# Designing a nanobody against a GGDEF domain-containing protein

Our target was a GGDEF domain-containing protein.

Target sequence: MSQQPVRISRQHWQALLAELEDARRQRHLVTYRALIERLKLPSPAMQILTAALEHLAALDAHADRPLRSALVISQGASRLPRPGFFECASRLGRFIGASDGFAAASWHAGEVARVFEFEYPEVP

Starting nanobody: QVQLVESGGGMVQPGGSLRLSCAASGFTFSDHPMSWVRRAPGKGPEWVSTILWSDGSTYYADSVKGRFTISRDNAKNTLYLQMNSLKPEDTALYYCARGFQFFIIEGEEYYWGQGTQVTVSS

Structure prediction before any mutation:
């Protein structure tokens, strides 16, 4: 990564967490496009979102929690996260396998189920 | 008060090696991810590497993969960067930093040290 650090405002970060908690409670998946639109992320919105989701995955992994970022999927029939998510999960020791095959789809379904059942910390 | 003090920089010829150290104090070192960031002359900050706190998972910028190794000793509150196969483009002021430095949430506090100079010249 030869790029400058990616930045997000505190407001957008907090809104992202709230969107994922709403999706978790409703047992829904959400697309990258829908998040970008609802959060009104500034350009470069996809790069900001994917970096934020990787950061969140690292935080969840550190706290020994299911990866909330698994709730975010690409548009289209596959209903899977972008390949970068699986690469990130692999670096975190949470996924083993090819990022675009049956192993990724199977693991993702399991991780989503764990996210739906997990009680994440809420504001006291 | 958070303090990060880098050391181990110096002048070295291309192909050489250096080991940087960072002494941390003023916070619970073992609870935080730690990073190295560098600033080359006339350029903005560039993220180099991050190490997680408990399991030691590591991340590297593409420009340094295979040549640099980040490590930590939680008992000594010390972060390390082993730099091998150094190139002139590695010339920079190297900073120890607390936290993930490849992603920044604006409004959160980020702590850097004063830096240690690495110069690679033929």
């Amino acid at each position: 990564m030869s790029q400058q650090p990616v930045r997000i405002s505190r407001q957008h970060w907090q809104a992202l967490l709230a969107e994922l908690e709403d999706a978790r409670r409703q047992r829904h998946l959400v697309t990258y496009r829908a998040l970008i639109e609802r959060l009104k992320l500034p350009s470069p919105a996809m790069q900001i979102l994917t970096a934020a989701l990787e950061h969140l995955a690292a935080l969840d992994a550190h706290a020994d929690r299911p990866l909330r970022s698994a709730l975010v999927i690409s548009q289209g029939a596959s209903r899977l996260p972008r390949p970068g998510f699986f690469e990130c999960a692999s670096r975190l020791g949470r996924f083993i396998g090819a990022s675009d095959g049956f192993a990724a789809a199977s693991w993702h379904a399991g991780e989503v189920a764990r996210v739906f059942e997990f009680e994440y910390p809420e504001v006291p | 008060q958070v303090q990060l003090v880098e050391s181990g920089g110096g002048m070295v010829q291309p192909g050489g090696s250096l080991r940087l150290s960072c002494a941390a104090s003023g916070f619970t070192f073992s609870d935080h991810p730690m990073s190295w960031v560098r600033r080359a002359p006339g350029k903005g900050p560039e993220w180099v590497s991050t190490i997680l706190w408990s399991d030691g998972s590591t991340y590297y910028a593409d420009s340094v993969k295979g040549r640099f190794t980040i490590s930590r000793d939680n008992a000594k509150n010390t972060l390390y960067l082993q730099m091998n196969s150094l190139k002139p483009e590695d010339t920079a002021l190297y900073y120890c930093a607390r936290g993930f430095q490849f992603f920044i949430i604006e409004g959160e506090e980020y702590y850097w040290g004063q830096g240690t100079q690495v110069t690679v010249s033929s």

Every structure and outcome here was a computed prediction, with no measurement behind it.

## Round 1: F103E

We began in the nanobody's CDR3 loop with F103E. The phenylalanine lay against target residues V6, I8, W13, A51, A52 and H55.

The variant ranked far worse than the start, and no reliable complex emerged. The likely cost was burying a charge in a largely hydrophobic pocket.

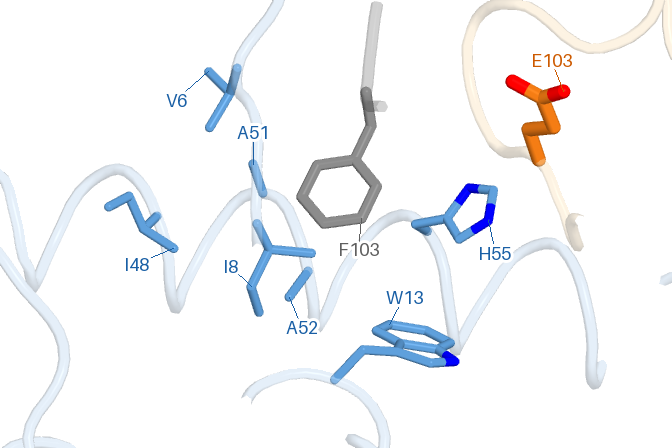
F103E laid onto the starting pose, old side chain gray and new one orange, with target residues including I8, W13 and H55 in blue. Here and below, any dashes link polar atoms that lie close in one sampled model; the description keeps to bonds found in a majority of the models.

## Round 2: F103L

F103L put leucine in place of the same ring, between the target's strand and helices.

The ranking hardly moved, and the start remained the running best. Leucine reached all the old partners except W13, while binder W53 picked up target A61. In this background, a smaller hydrophobic side chain apparently sufficed.

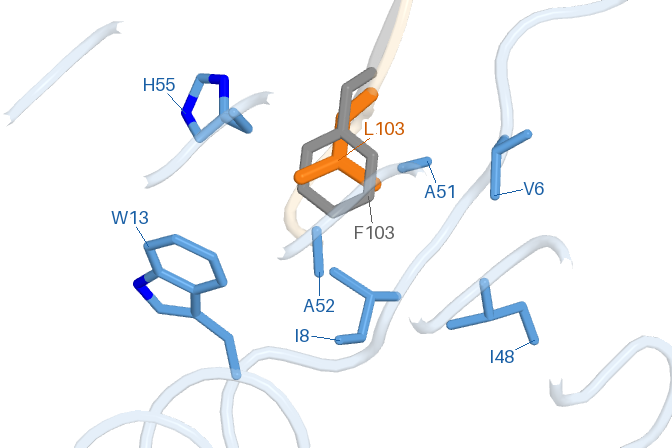
F103L among target V6, I8, W13, A51, A52 and H55.

## Round 3: I105L

Further along CDR3, I105L replaced an isoleucine that touched target I8, R10 and W13.

This came out far behind in the prediction, with no dependable placement on the target. The two side chains differ in branching rather than size, so shape or isoleucine's preference for an extended backbone may have mattered.

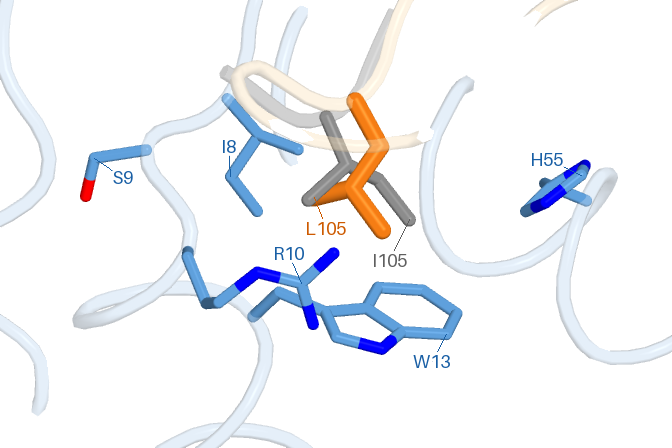
I105L beside target I8, R10 and W13.

## Round 4: F103D

With F103D we returned to the phenylalanine nestled among target V6, I8, W13, A51, A52 and H55.

Aspartate was predicted to destabilize the complex severely, and the binding geometry was uncertain. As with glutamate, the pocket probably could not compensate for stripping water from a carboxylate.

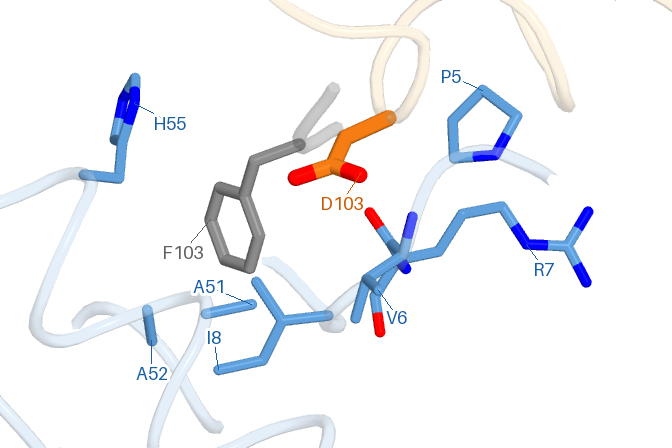
F103D laid onto the starting pose, near target V6, I8, A52 and H55.

## Round 5: F102P

Next door came F102P. This phenylalanine touched target M1, and its backbone hydrogen-bonded to that of target V6.

The design ranked worse and yielded no trustworthy arrangement. Proline lacks an amide hydrogen and restricts the backbone, either of which could have disturbed pairing with the target strand.

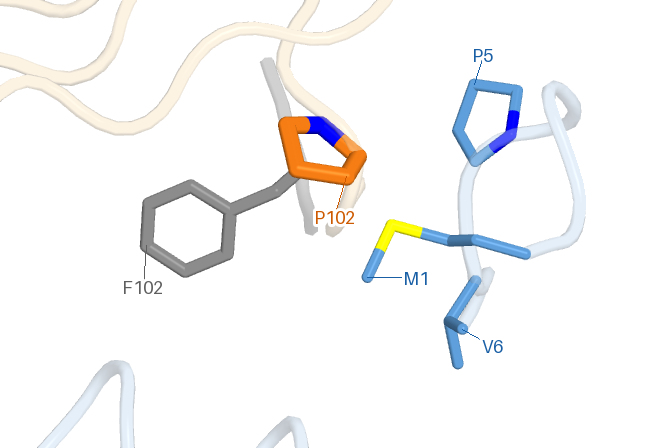
F102P with target M1, P5 and V6.

## Round 6: W53D

Over in CDR2, W53D replaced a tryptophan that rested on target H62.

The prediction put this variant behind the start and could not place it with confidence. A short, charged side chain presumably could not replace the broad aromatic face against histidine.

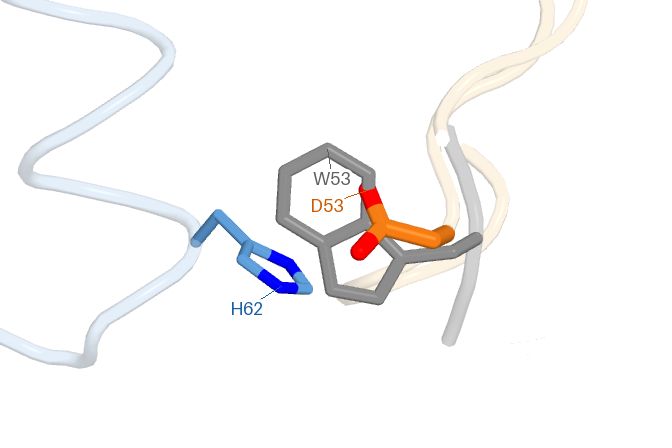
W53D laid onto the starting pose, beside target H62.

## Round 7: E106Q

E106Q neutralized a CDR3 glutamate that formed a salt bridge with target R7, touched I8 and S9, and shared a backbone hydrogen bond with I8.

The result was essentially a tie, so the running best stayed. Glutamine kept the backbone bond and lay against target R7 and I8, while binder W53 gained target A58. The salt bridge seemed dispensable.

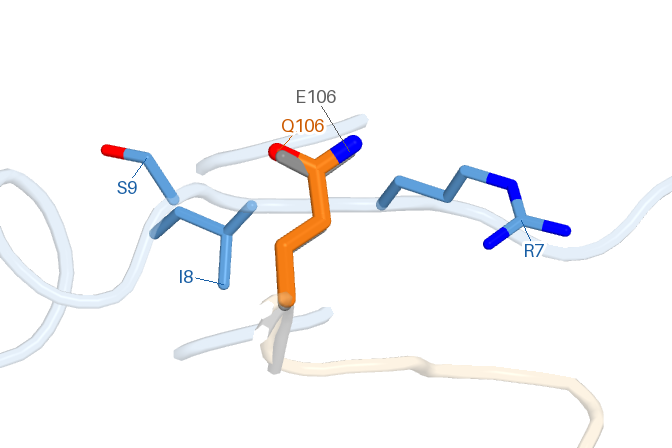
E106Q alongside target R7, I8 and S9.

## Round 8: E108Q

E108Q made the same substitution at another CDR3 glutamate, this one salt-bridged to target R10.

It ranked worse, without a convincing model of the complex. Negative charge probably counted for more here than at binder position 106.

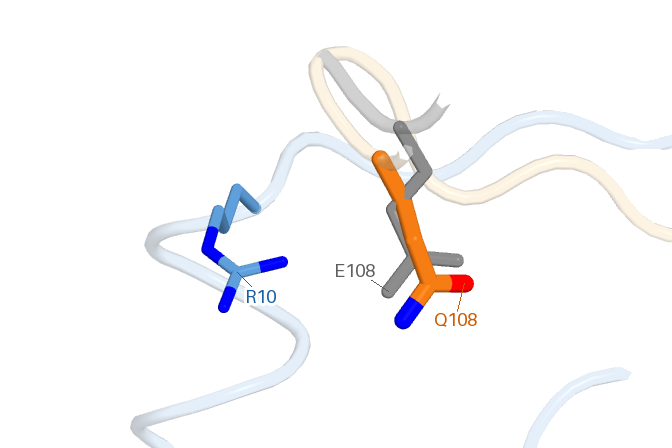
E108Q near target R10.

## Round 9: F100N

F100N exchanged a CDR3 phenylalanine, lying on target H55 and A58, for a small polar residue.

The modelled interface improved, giving us a new running best. Asparagine only grazed H55, but other contacts shifted. Binder D31 hydrogen-bonded to target H62, binder W53 reached target A58, and framework W47 moved from target M1 to P5. Binder Y59 and F102 let go of target R91 and M1, respectively. Removing the ring may have let the surrounding loops settle better.

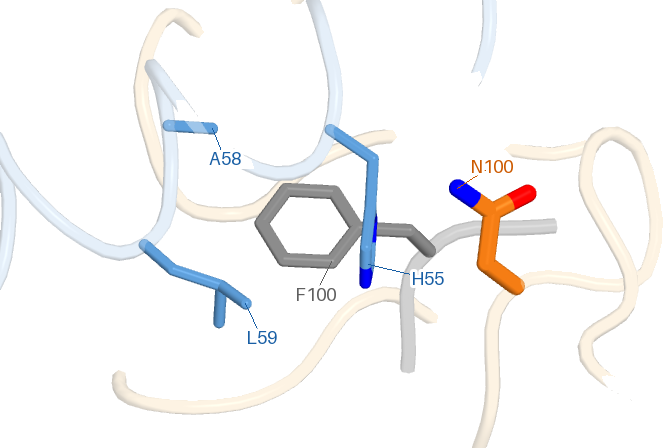
F100N facing target H55, A58 and L59.

## Round 10: T58M

On top of F100N came T58M, at a CDR2 threonine with no consistent target contact.

It came out ahead in the prediction and was carried forward. Methionine found no lasting partner either, while binder D31 lost its bond to target H62 and binder F102 lost contact with target P5. The contacts did not explain this gain.

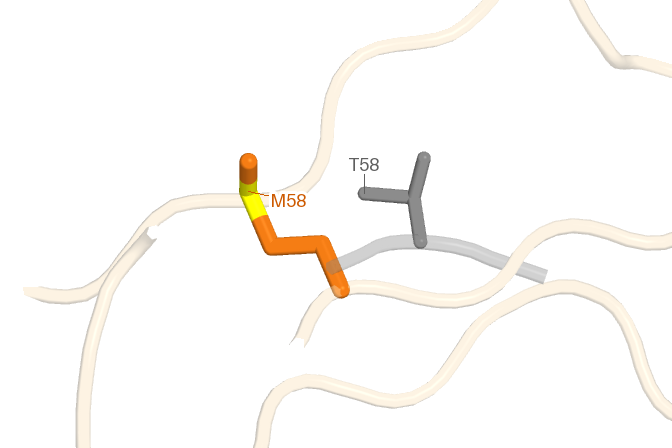
T58M, with no target residue close enough to draw.

## Round 11: F103L

F103L now appeared alongside F100N and T58M. The phenylalanine still touched target V6, I8, W13, A51, A52 and H55.

This time it ranked far worse than the running best. Leucine missed both V6 and W13, and binder E106 no longer leaned on target I8. Perhaps the altered interface depended more on a full pocket. Notice that tolerance in one background did not transfer to another.

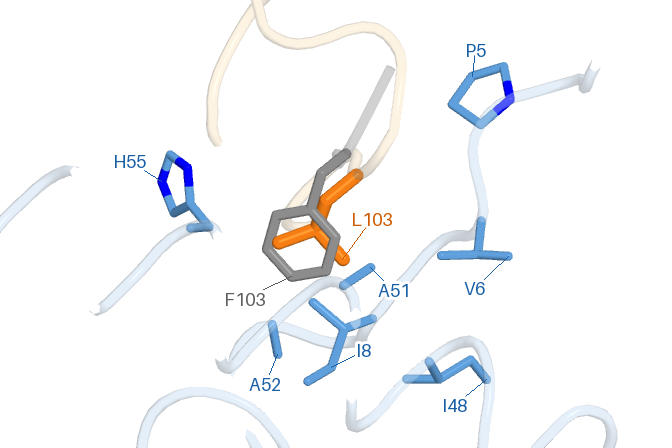
F103L surrounded by target V6, I8, A51, A52 and H55.

## Round 12: I105Y

I105Y put an aromatic ring where the binder's isoleucine met target I8, R10 and W13.

The prediction was for a strongly destabilized complex, with no well-defined binding mode. Taken with leucine, tyrosine suggested that this site preferred isoleucine's compact, beta-branched shape.

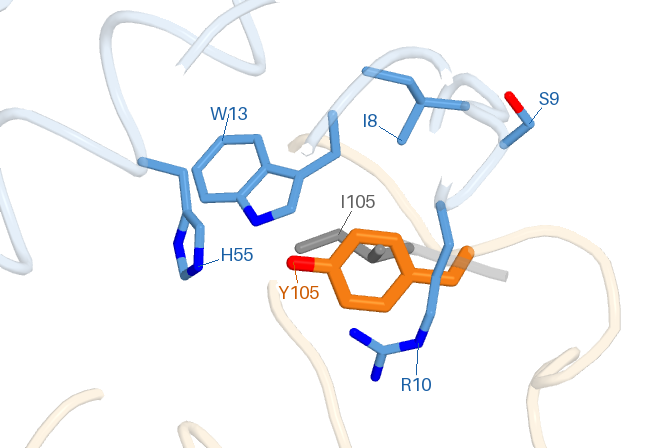
I105Y next to target I8, R10 and W13.

## Round 13: G56R

Back in CDR2, G56R added a long side chain where glycine had only brushed target R91.

The variant ranked better and became the running best. Arginine hydrogen-bonded to the backbone of R91 and lay against target L92. Binder F102 regained target P5, while binder F103 lost target V6. The added reach probably anchored CDR2 at the end of that target helix.

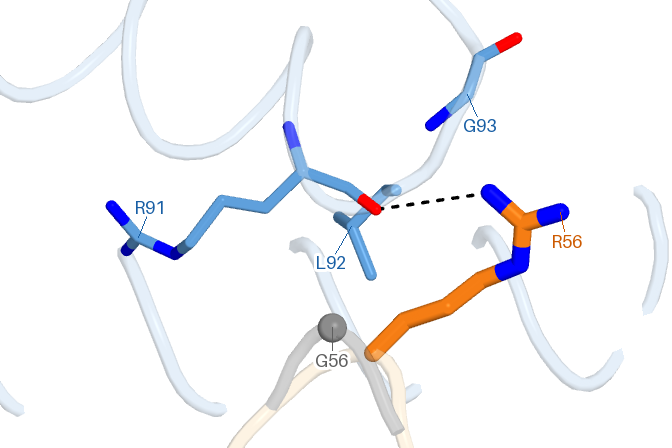
G56R with target R91, L92 and G93.

## Round 14: S57A

S57A removed the hydroxyl from the neighbouring CDR2 serine, which had only marginal contact with target A58 and L92.

The modelled interface deteriorated, and serine stayed. Alanine made no persistent target contact. The hydroxyl may have supported the loop's shape, though such faint contacts left the cause open.

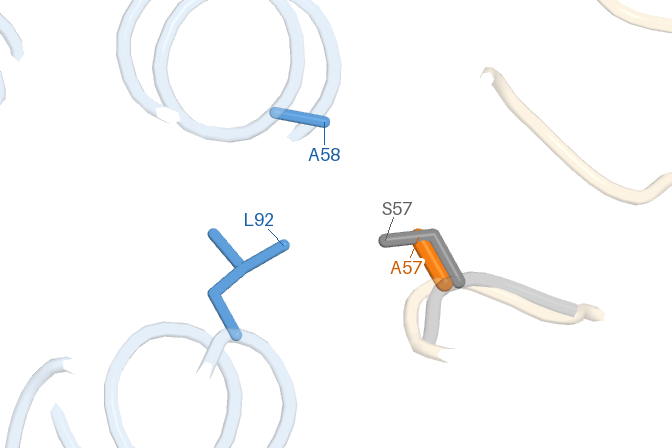
S57A near target A58 and L92.

## Round 15: F102I

F102I replaced the CDR3 ring that now lay along target Q3, Q4 and P5, its backbone bonded to V6.

Isoleucine fell behind in the prediction. It kept the backbone bond but touched only Q3 of that stretch. Binder F103 recovered target V6, and binder R56 lost target L92. Beyond backbone pairing, the ring's wider coverage seemed to matter.

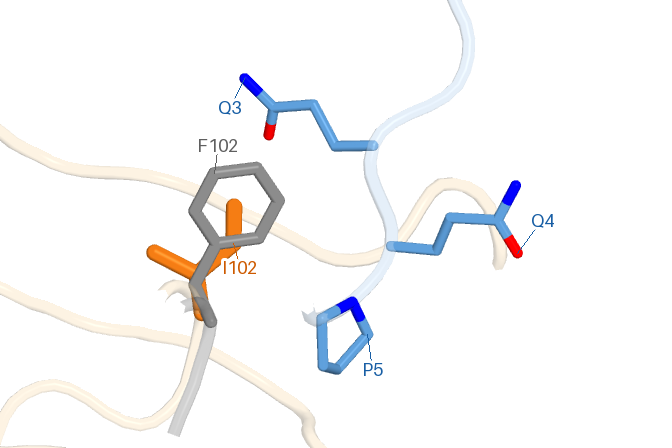
F102I along target Q3, Q4 and P5.

## Round 16: R56Q

R56Q replaced the CDR2 arginine that bonded to the backbone of target R91 and touched L92.

The two designs ranked about level, and arginine was retained. Glutamine preserved those interactions and also rested on R91, while binder E106 regained its salt bridge with target R7. Reach and hydrogen bonding probably mattered more than positive charge.

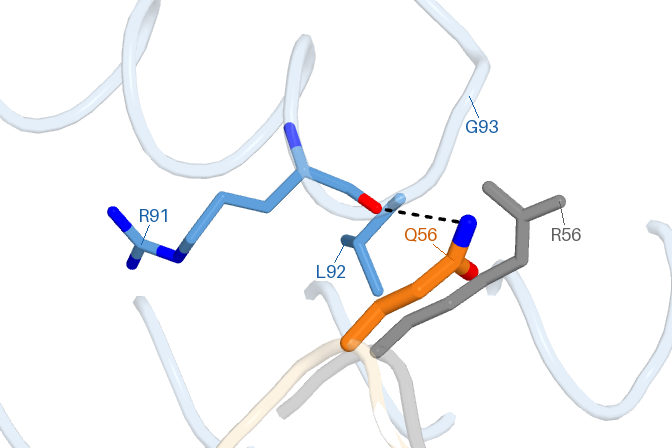
R56Q beside target R91, L92 and G93.

## What the predictions favored

The overall best design carried G56R, T58M and F100N. It ranked far better than the start, with a confidently predicted interface.

Final sequence: QVQLVESGGGMVQPGGSLRLSCAASGFTFSDHPMSWVRRAPGKGPEWVSTILWSDRSMYYADSVKGRFTISRDNAKNTLYLQMNSLKPEDTALYYCARGNQFFIIEGEEYYWGQGTQVTVSS

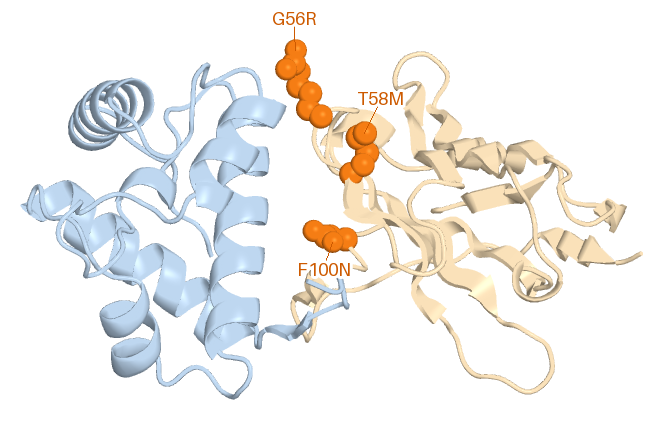
The final complex, target pale blue and binder pale orange, with the G56R, T58M and F100N side chains as orange spheres.

So what did this target want? The predictions favored a CDR3 whose backbone at positions 102, 104 and 106 paired with the target strand at V6 and I8. Along that segment, they preferred phenylalanine at 102 against the target's N-terminal loop, phenylalanine at 103 in the hydrophobic pocket, and isoleucine at 105 against target I8, R10 and W13.

Around that core, they favored binder W53 on the helix bearing target H62, a long hydrogen-bond donor at binder position 56, and asparagine at 100, which bonded to target H55 in the final model. Binder S57, M58 and E108 were also preferred, although none made a clear contact in that model.

They disfavored acids at binder positions 53 and 103, proline or isoleucine at 102, and leucine or tyrosine at 105. Even leucine at 103 was a risk, since its predicted effect depended on the rest of the nanobody.